What a Nanobody Needs to Hold a Mop Domain-Containing Protein

The surface at stake is a patch where strands, a loop and a helix meet. Its middle is greasy, with exposed aromatic and aliphatic side chains, and charged residues of both signs sit around the edge. A binder that settles here has to bury the oily part snugly while staying compatible with the charges nearby. The target is a bacterial Mop domain-containing protein, and the binder is a nanobody, a single antibody domain that usually makes contact through three variable loops, CDR1, CDR2 and CDR3.

Target sequence: MENKFNINGNFWVNKDEKGFIGKGRVELLKNIQIYGSISKAAKQMKMSYKAAWDSVDIMNKLSQEPLVTKVTGGVGGGGTVITTYAKEIISAYDELMNLHETYLKNMSNLFDNLVINLKNEKPVFSKLEGKITSILSKNETCEIEITLASEQKLITIVSTEFLEKRELTLNKSVKLLIETSSIVITKGINSNSARNSLKGIVEKINDDGINTFLSIRCGEKDLIDAKITNSSYKNLGIKINDNIFAQFKAYNINII
Starting nanobody sequence: DVQLVESGGGLVQPGGSLRLSCAASESISSIPAWAWYRQGPGEQRELVAVIFAGGKIVYADSVKGRFTISRDNAKNMVYLLMSNLRPEDTAVYYCNRLDGGPWGQGTQVTVSS

A model of the two together, with the target as the first chain:
Amino acid sequence: MENKFNINGNFWVNKDEKGFIGKGRVELLKNIQIYGSISKAAKQMKMSYKAAWDSVDIMNKLSQEPLVTKVTGGVGGGGTVITTYAKEIISAYDELMNLHETYLKNMSNLFDNLVINLKNEKPVFSKLEGKITSILSKNETCEIEITLASEQKLITIVSTEFLEKRELTLNKSVKLLIETSSIVITKGINSNSARNSLKGIVEKINDDGINTFLSIRCGEKDLIDAKITNSSYKNLGIKINDNIFAQFKAYNINII
Amino acid sequence: DVQLVESGGGLVQPGGSLRLSCAASESISSIPAWAWYRQGPGEQRELVAVIFAGGKIVYADSVKGRFTISRDNAKNMVYLLMSNLRPEDTAVYYCNRLDGGPWGQGTQVTVSS
């Protein structure tokens, strides 16, 4: 996927406020195990012998037990080996690295979702989150009340089938999408058929000449986006920090 | 868990048409909303069309009147019929759940004279 955002990161283990092991030093230990020589391991990693030796020396000094030792030879001669303790350290680091990579993958998915919402100056949907606080079932339809973090309440209509398949129950947290073009902006309370009216403060305005996109702060965690015509925007005299109402019908909420 | 395979892209002249397909490994009827997205060269991925489980359909302004999203629950497929294509529609097209998840490889659509 071209242009996909991926979160990347690195970690290392300190001991006594000093770097003990990280990706590079673990790789060095693995290469010493393979080649039996610090010199050969350094060459494989394209690092200087001095840098490799210094890293081994530092690790050995910080470690409870030596990580790298010399083996004095019998018939086969001597060499450099990693210890059993070093193998345990490598295994622990590799396990932590696997957990870390899984975490970064999950964070990358979250970032993609946030970017769709945060950097989209012309959103198709307004997104809200709330808890189901009432369900009224009648025939094949259900009226659901959802309470936002701000304690403001929304009403939506779903089929009984949808309610059951999605296992929607009291106190369940749900995400809501409302098409931005379906939201009516008013400066005062009026009588109309919209069951939903969110009070908020205009936080952001994006005027593209034909349409105006408003971001309205309805609570610390509650931001609603509306698309209105530029003529309506001008006629209403909307400005940043204005108190306004975002109104929409019960049928305009989509639970996801 | 859900595997997504997009197909049907290609090279087409302006004014032409293409039908994109999305095969899902799980039942599409159990997901609240399916969507098509696109990502042009050097651009962010943008929402193109959404079809909700209840049948409601929503389009981005840039494609409204030219693109049609549909689904076939029996075949477990989501489609995007693109008509009157323009150079600006050139992008890699992806299908996904509206609430996100792992992305497929996408299918390249190129509109050039």

Residues are numbered straight along each chain, not by an antibody scheme. In the starting model, the binder's CDR2 does much of the work. Its Phe52 lies against the target's Phe125, Leu177 and Asn254, Val50 also rests on Phe125, and Val58 covers Phe125 and Glu179. From CDR1, Pro32 sits on the target's Arg166 and Ile256, while Leu98 in CDR3 meets Leu177. Framework residues help too: Leu47 covers Val124 and Phe125, Asp61 forms a salt bridge with Lys227, and the side chain of Gln39 hydrogen-bonds to the backbone of Asn3.

Both the structures and the binding outcomes here are computed, not measured; a model judges each predicted interface. Each mutant is compared with the reference, the best design so far, which at first is the starting nanobody.

Problem: Ile57 is in the binder's CDR2 but has no lasting contact with the target. The mutation I57T swaps a greasy side chain for a smaller one carrying a hydroxyl. Is it expected to be affinity-enhancing or affinity-reducing?

Solution: Expected to be neither. Thr57 has no lasting target contact either, so the likely reason is simply that this side chain faces away from the action. The reference stays as it was.

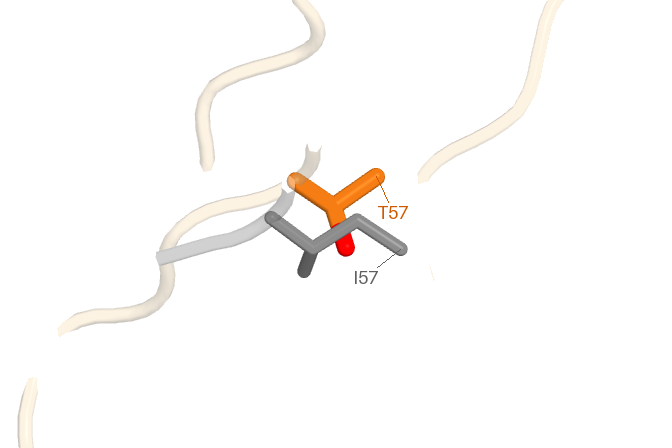
Close-up of I57T, with the old side chain in gray and the new one in orange; target residues would be blue, but none is close enough to be drawn. The close-ups each come from a single predicted structure, whose polar contacts are dashed; only those that persist from model to model count as bonds in the text.

Problem: Phe52 of CDR2 touches the target's Phe125, Leu177 and Asn254. F52L keeps the position greasy but removes the aromatic ring. Would the mutant be predicted to bind the target any differently from the reference?

Solution: Yes, more weakly. The model finds no arrangement it can trust for Leu52, so its new contacts can't be read. A plausible reason is that leucine is smaller and lacks the flat ring that phenylalanine sets against this patch. The mutation is dropped.

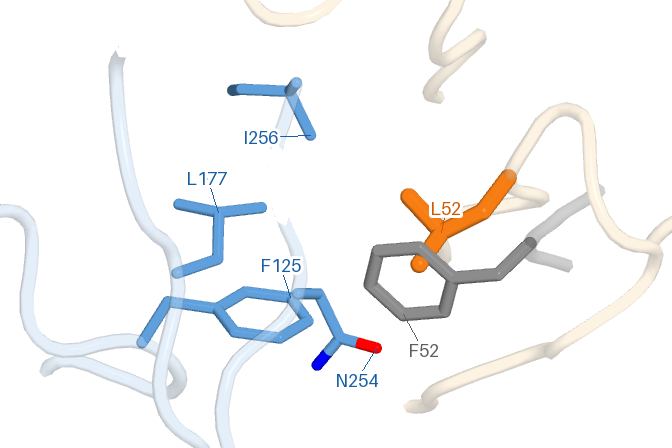
Close-up of F52L with the target's Phe125, Leu177, Asn254 and Ile256.

Problem: Gly100, in CDR3, only grazes the target's Asn113. G100T gives this bare position a side chain with a methyl and a hydroxyl. Does it do anything to predicted binding at all?

Solution: Not really; it's predicted to be neutral. The binder shifts somewhat in the model, and Thr100 ends up without a steady target contact. Little was held here before and little is held after, which fits the flat result. The reference is unchanged.

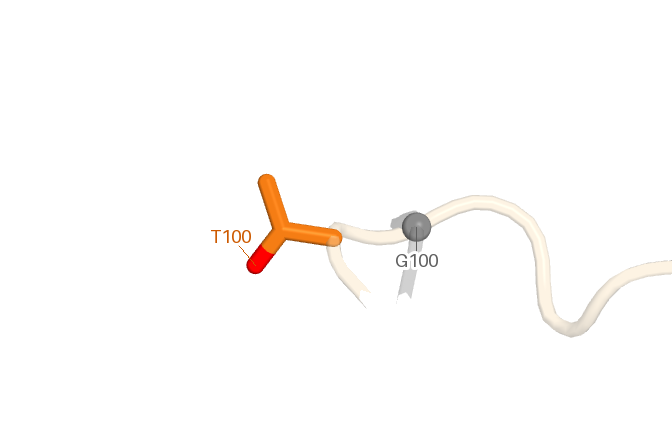
Close-up of G100T, with the old binder laid onto the new pose; no target residue is close enough to be drawn.

Problem: Val50, in CDR2, rests against the target's Phe125. V50I makes that side chain one carbon longer, and just as greasy. How would you rate it as a modification to the binder's predicted binding?

Solution: Harmful, most likely. No reliable placement emerges for Ile50. Since the greasy character is kept, the added bulk is the likelier culprit: the space beside Phe125 may already be full. Val50 stays.

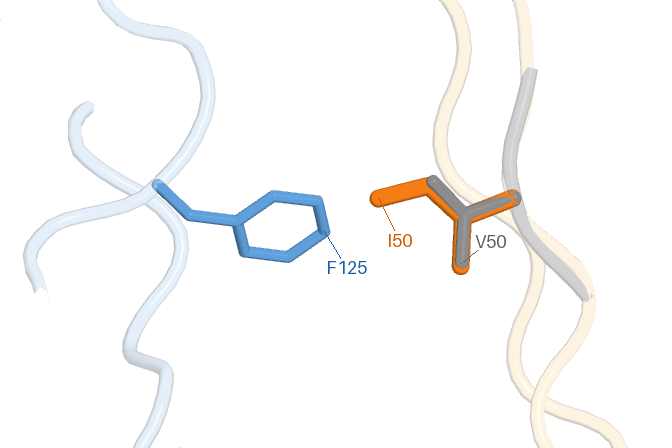
Close-up of V50I, with the mutant laid onto the earlier design's pose, beside the target's Phe125.

Problem: Two CDR2 residues change together in F52S + K56N. Phe52 covers the target's Phe125, Leu177 and Asn254, while Lys56 lightly touches Glu179, Asn252 and Asn254. Serine is small and polar; asparagine is shorter than lysine and uncharged. Is predicted binding to the target preserved in the double mutant?

Solution: No, it's expected to be reduced. Neither new side chain gets a dependable position in the model. Losing a large aromatic from a greasy patch could account for it, but the pair was tested together, so the share owed to K56N is unknown. Neither mutation is kept.

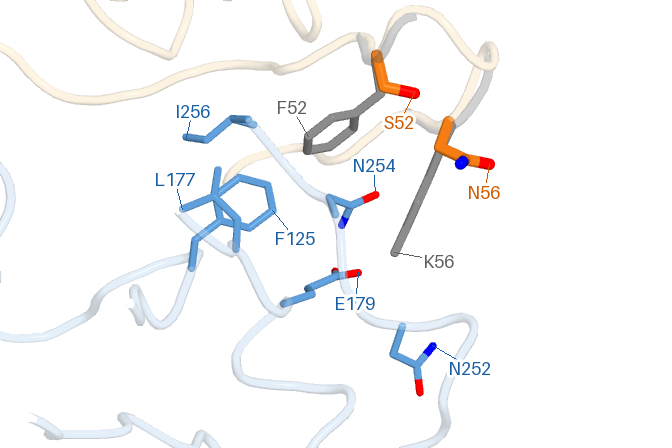
Close-up of F52S + K56N, with the mutant laid onto the earlier design's pose, and the target's Phe125, Leu177, Glu179, Asn252, Asn254 and Ile256.

Problem: Asp99, in CDR3, makes slight contact with the target's Ile256. D99E keeps the negative charge and lengthens the side chain. Does it reduce the binder's predicted affinity for the target?

Solution: Yes, it's predicted to reduce it. The model can't place Glu99 with confidence. Because the charge is the same, the extra length is the natural suspect, though no readable contact confirms it. Asp99 remains in the reference.

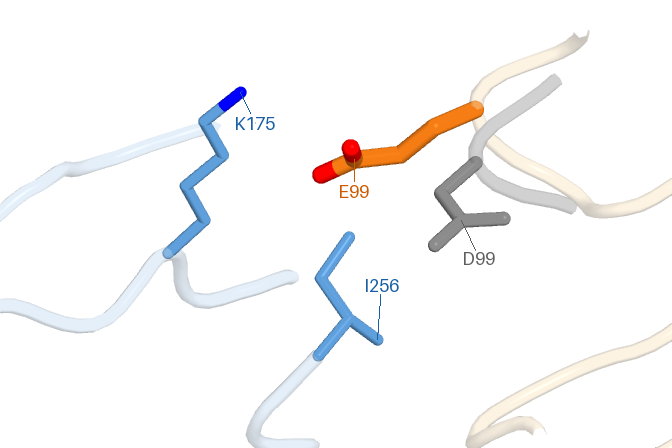
Close-up of D99E with the target's Lys175 and Ile256.

Problem: The same Asp99, with its slight touch on the target's Ile256, now becomes a large aromatic in D99Y. Is this mutation expected to be affinity-enhancing or affinity-reducing?

Solution: Expected to be neither. The model places the binder differently, with Tyr99 lying against the target's Leu163, Glu164 and Glu167. A big aromatic can find surface to cover, and those new contacts may make up for what the old placement offered. The match in outcome therefore doesn't mean the original interface tolerates tyrosine. The reference doesn't change.

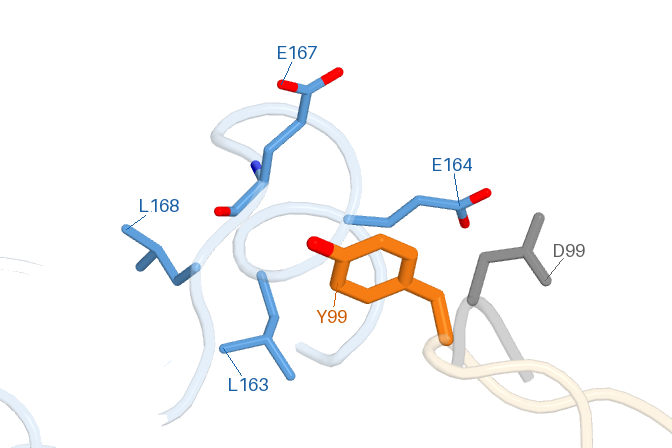
Close-up of D99Y, with the old binder laid onto the new pose, and the target's Leu163, Glu164, Glu167 and Leu168.

Problem: Pro32, in CDR1, sits on the target's Arg166 and Ile256. P32R replaces a compact, uncharged residue with a long, positively charged one. Would the mutant be predicted to bind any differently from the reference?

Solution: Yes, more weakly. Arg32 has no trustworthy position in the model. Putting a positive charge next to the target's own Arg166 probably invites repulsion. Pro32 is retained.

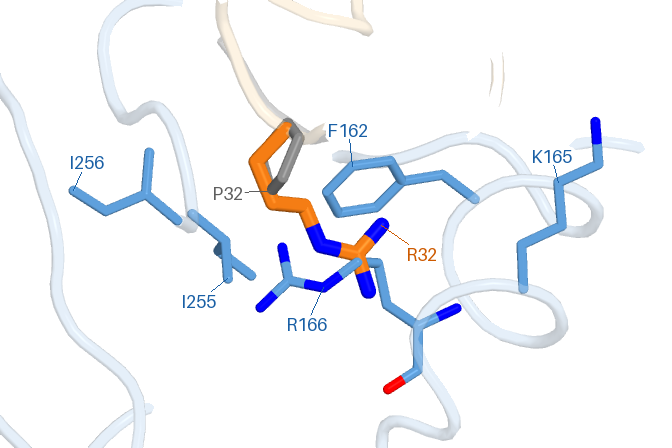
Close-up of P32R, with the mutant laid onto the earlier design's pose, and the target's Phe162, Lys165, Arg166, Ile255 and Ile256.

Problem: Y59F + L98V changes two loops at once. Tyr59, in CDR2, has no steady target contact, and F59 would lack its hydroxyl. Leu98, in CDR3, meets the target's Leu177, and valine is a shorter greasy replacement. Does the pair do anything to predicted binding at all?

Solution: Yes, it's predicted to strengthen it. The binder shifts in the model; Phe59 now brushes the target's Val124, and Val98 still covers Leu177. A slightly trimmer, less polar surface may settle better on this greasy patch, but the test can't say which mutation helps. Both are carried forward into the new reference.

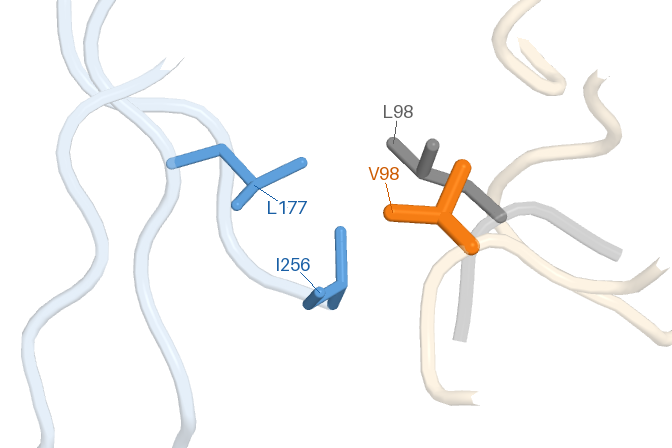
Close-up of the L98V half of the double mutant, with the target's Leu177 and Ile256.

Problem: Val58, in CDR2, covers the target's Phe125 and Glu179. V58I adds one carbon to the side chain without changing its greasy nature. How would you rate it as a modification to predicted binding?

Solution: Harmful, most likely, and by a large margin. Ile58 gets no dependable placement. Crowding is a reasonable inference, since size is the main thing that changes. Val58 stays.

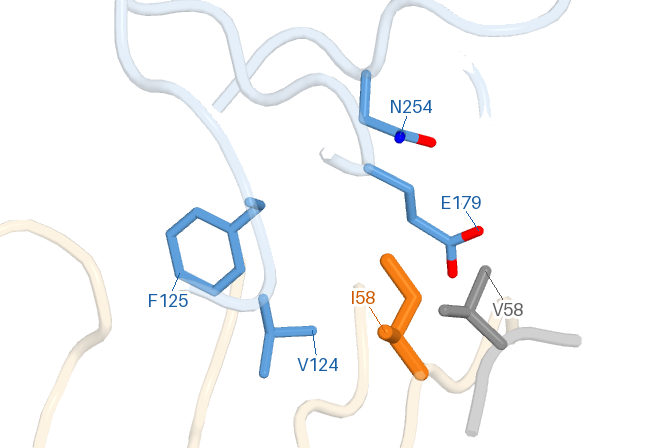
Close-up of V58I with the target's Val124, Phe125, Glu179 and Asn254.

Problem: Ala53 is in CDR2, next to Phe52, but has no steady contact with the target. A53F replaces its small methyl with a full aromatic ring. Is predicted binding preserved in this mutant?

Solution: Preserved and greatly improved, according to the model. Phe53 lies on the target's Glu161, Phe162 and Lys165, and the binder's Pro32 also gains contact with Phe162. The likely reason is that a large aromatic covers helix surface that alanine was too small to reach. A53F joins Y59F and L98V in the reference.

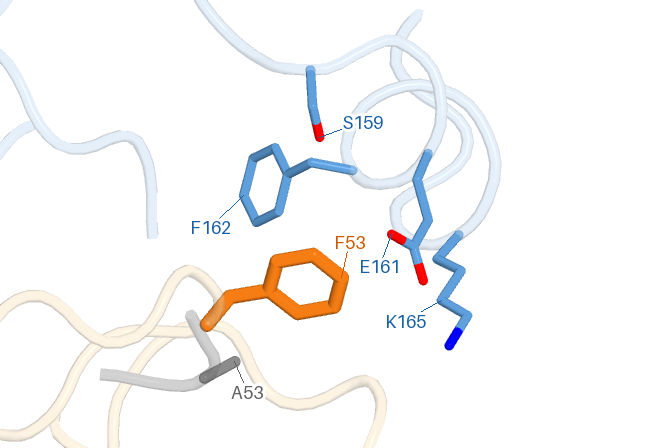
Close-up of A53F with the target's Ser159, Glu161, Phe162 and Lys165.

Problem: Ala33, in CDR1, lightly touches the target's Ile256. A33G removes its only side-chain carbon. Does it reduce the binder's predicted affinity for the target?

Solution: No, it's predicted to raise it. Yet Gly33 has no steady target contact, so the contacts don't explain the gain. Glycine could be giving the loop more freedom to settle, but that is only a guess. A33G is carried forward.

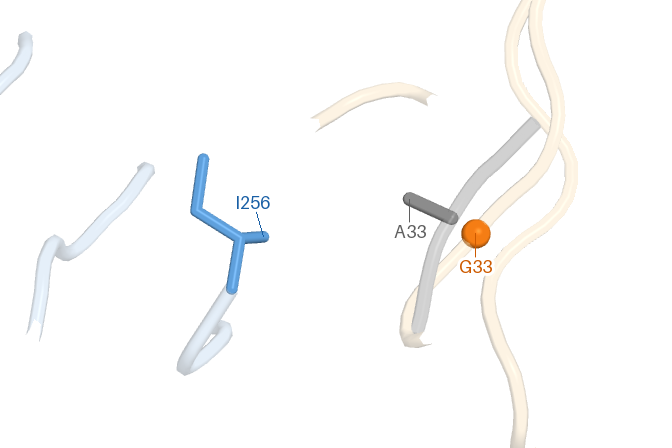
Close-up of A33G with the target's Ile256.

Problem: V50I + D99S revisits two positions in the updated reference. Val50 rests on the target's Phe125, and Asp99 now sits firmly on Ile256. Isoleucine is bulkier than valine; serine is smaller than aspartate and has no charge. Is the pair expected to be affinity-enhancing or affinity-reducing?

Solution: Expected to be strongly reducing. Neither Ile50 nor Ser99 can be placed reliably. V50I was also predicted to hurt by itself in the starting background, so bulk at 50 may contribute again, but the effect of D99S can't be separated. Both are dropped.

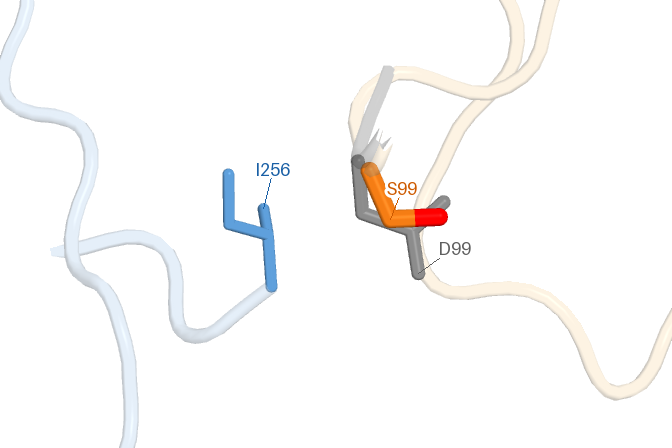
Close-up of the D99S half of the double mutant, laid onto the earlier design's pose, with the target's Ile256.

Problem: F52L comes back, this time beside Phe53. In the reference, Phe52 still covers the target's Phe125, Leu177 and Asn254. Would the mutant be predicted to bind any differently?

Solution: Yes, much more weakly. This time the contacts are readable: Leu52 keeps only Asn254. Pro32 loses Phe162 and Phe53 loses Glu161, while Lys56 gains a salt bridge with Glu179. That new charge pair evidently doesn't make up for the loss of aromatic cover in the prediction. Phe52 stays.

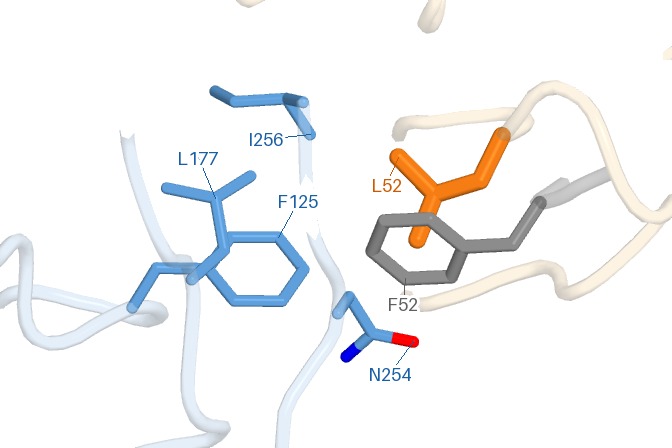
Close-up of F52L in the updated reference, with the target's Phe125, Leu177, Asn254 and Ile256.

The best design overall therefore carries Y59F, L98V, A53F and A33G, and is predicted to bind far more strongly than the starting nanobody.

Final nanobody sequence: DVQLVESGGGLVQPGGSLRLSCAASESISSIPGWAWYRQGPGEQRELVAVIFFGGKIVFADSVKGRFTISRDNAKNMVYLLMSNLRPEDTAVYYCNRVDGGPWGQGTQVTVSS

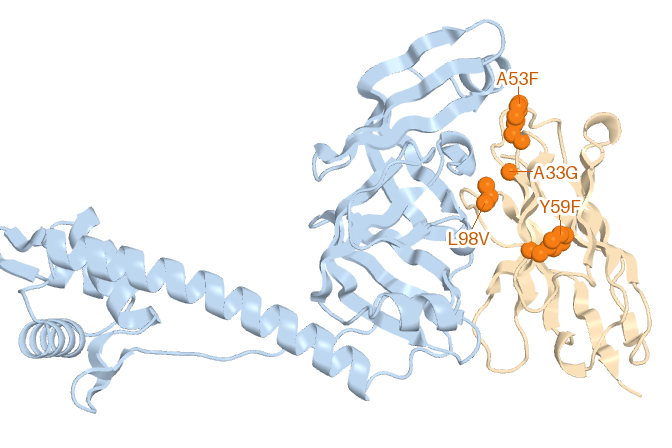
The whole final complex, with the target in pale blue, the binder in pale orange, and the side chains that differ from the start as orange spheres.

What does this target want from a binder? The predictions favor two neighboring aromatics in CDR2: Phe52 over the target's Phe125, Leu177 and Asn254, and Phe53 over Glu161, Phe162 and Lys165 on the helix. Leucine at 52 is disfavored in both backgrounds, and serine does no better in its double mutant. At 53, only phenylalanine has been tried in place of alanine.

Around them, the fit looks tight. Valine is favored at 50 and 58, where even isoleucine appears too much. Position 32 favors compact, uncharged proline over arginine, near the target's Arg166. Position 99 favors aspartate over glutamate; tyrosine breaks even only by changing the binding arrangement, and serine remains unresolved. Valine at 98 and phenylalanine at 59 are favored as a pair, and glycine at 33 is favored for reasons the contacts don't show. Positions 57 and 100 seem tolerant of threonine. Leu47 on Val124 and Phe125, and Asp61 paired with Lys227, persist in the final model and are sensible to keep, although neither was tested.

The predictions advise against shrinking the aromatic at 52, adding bulk at 50 or 58, or bringing positive charge to position 32.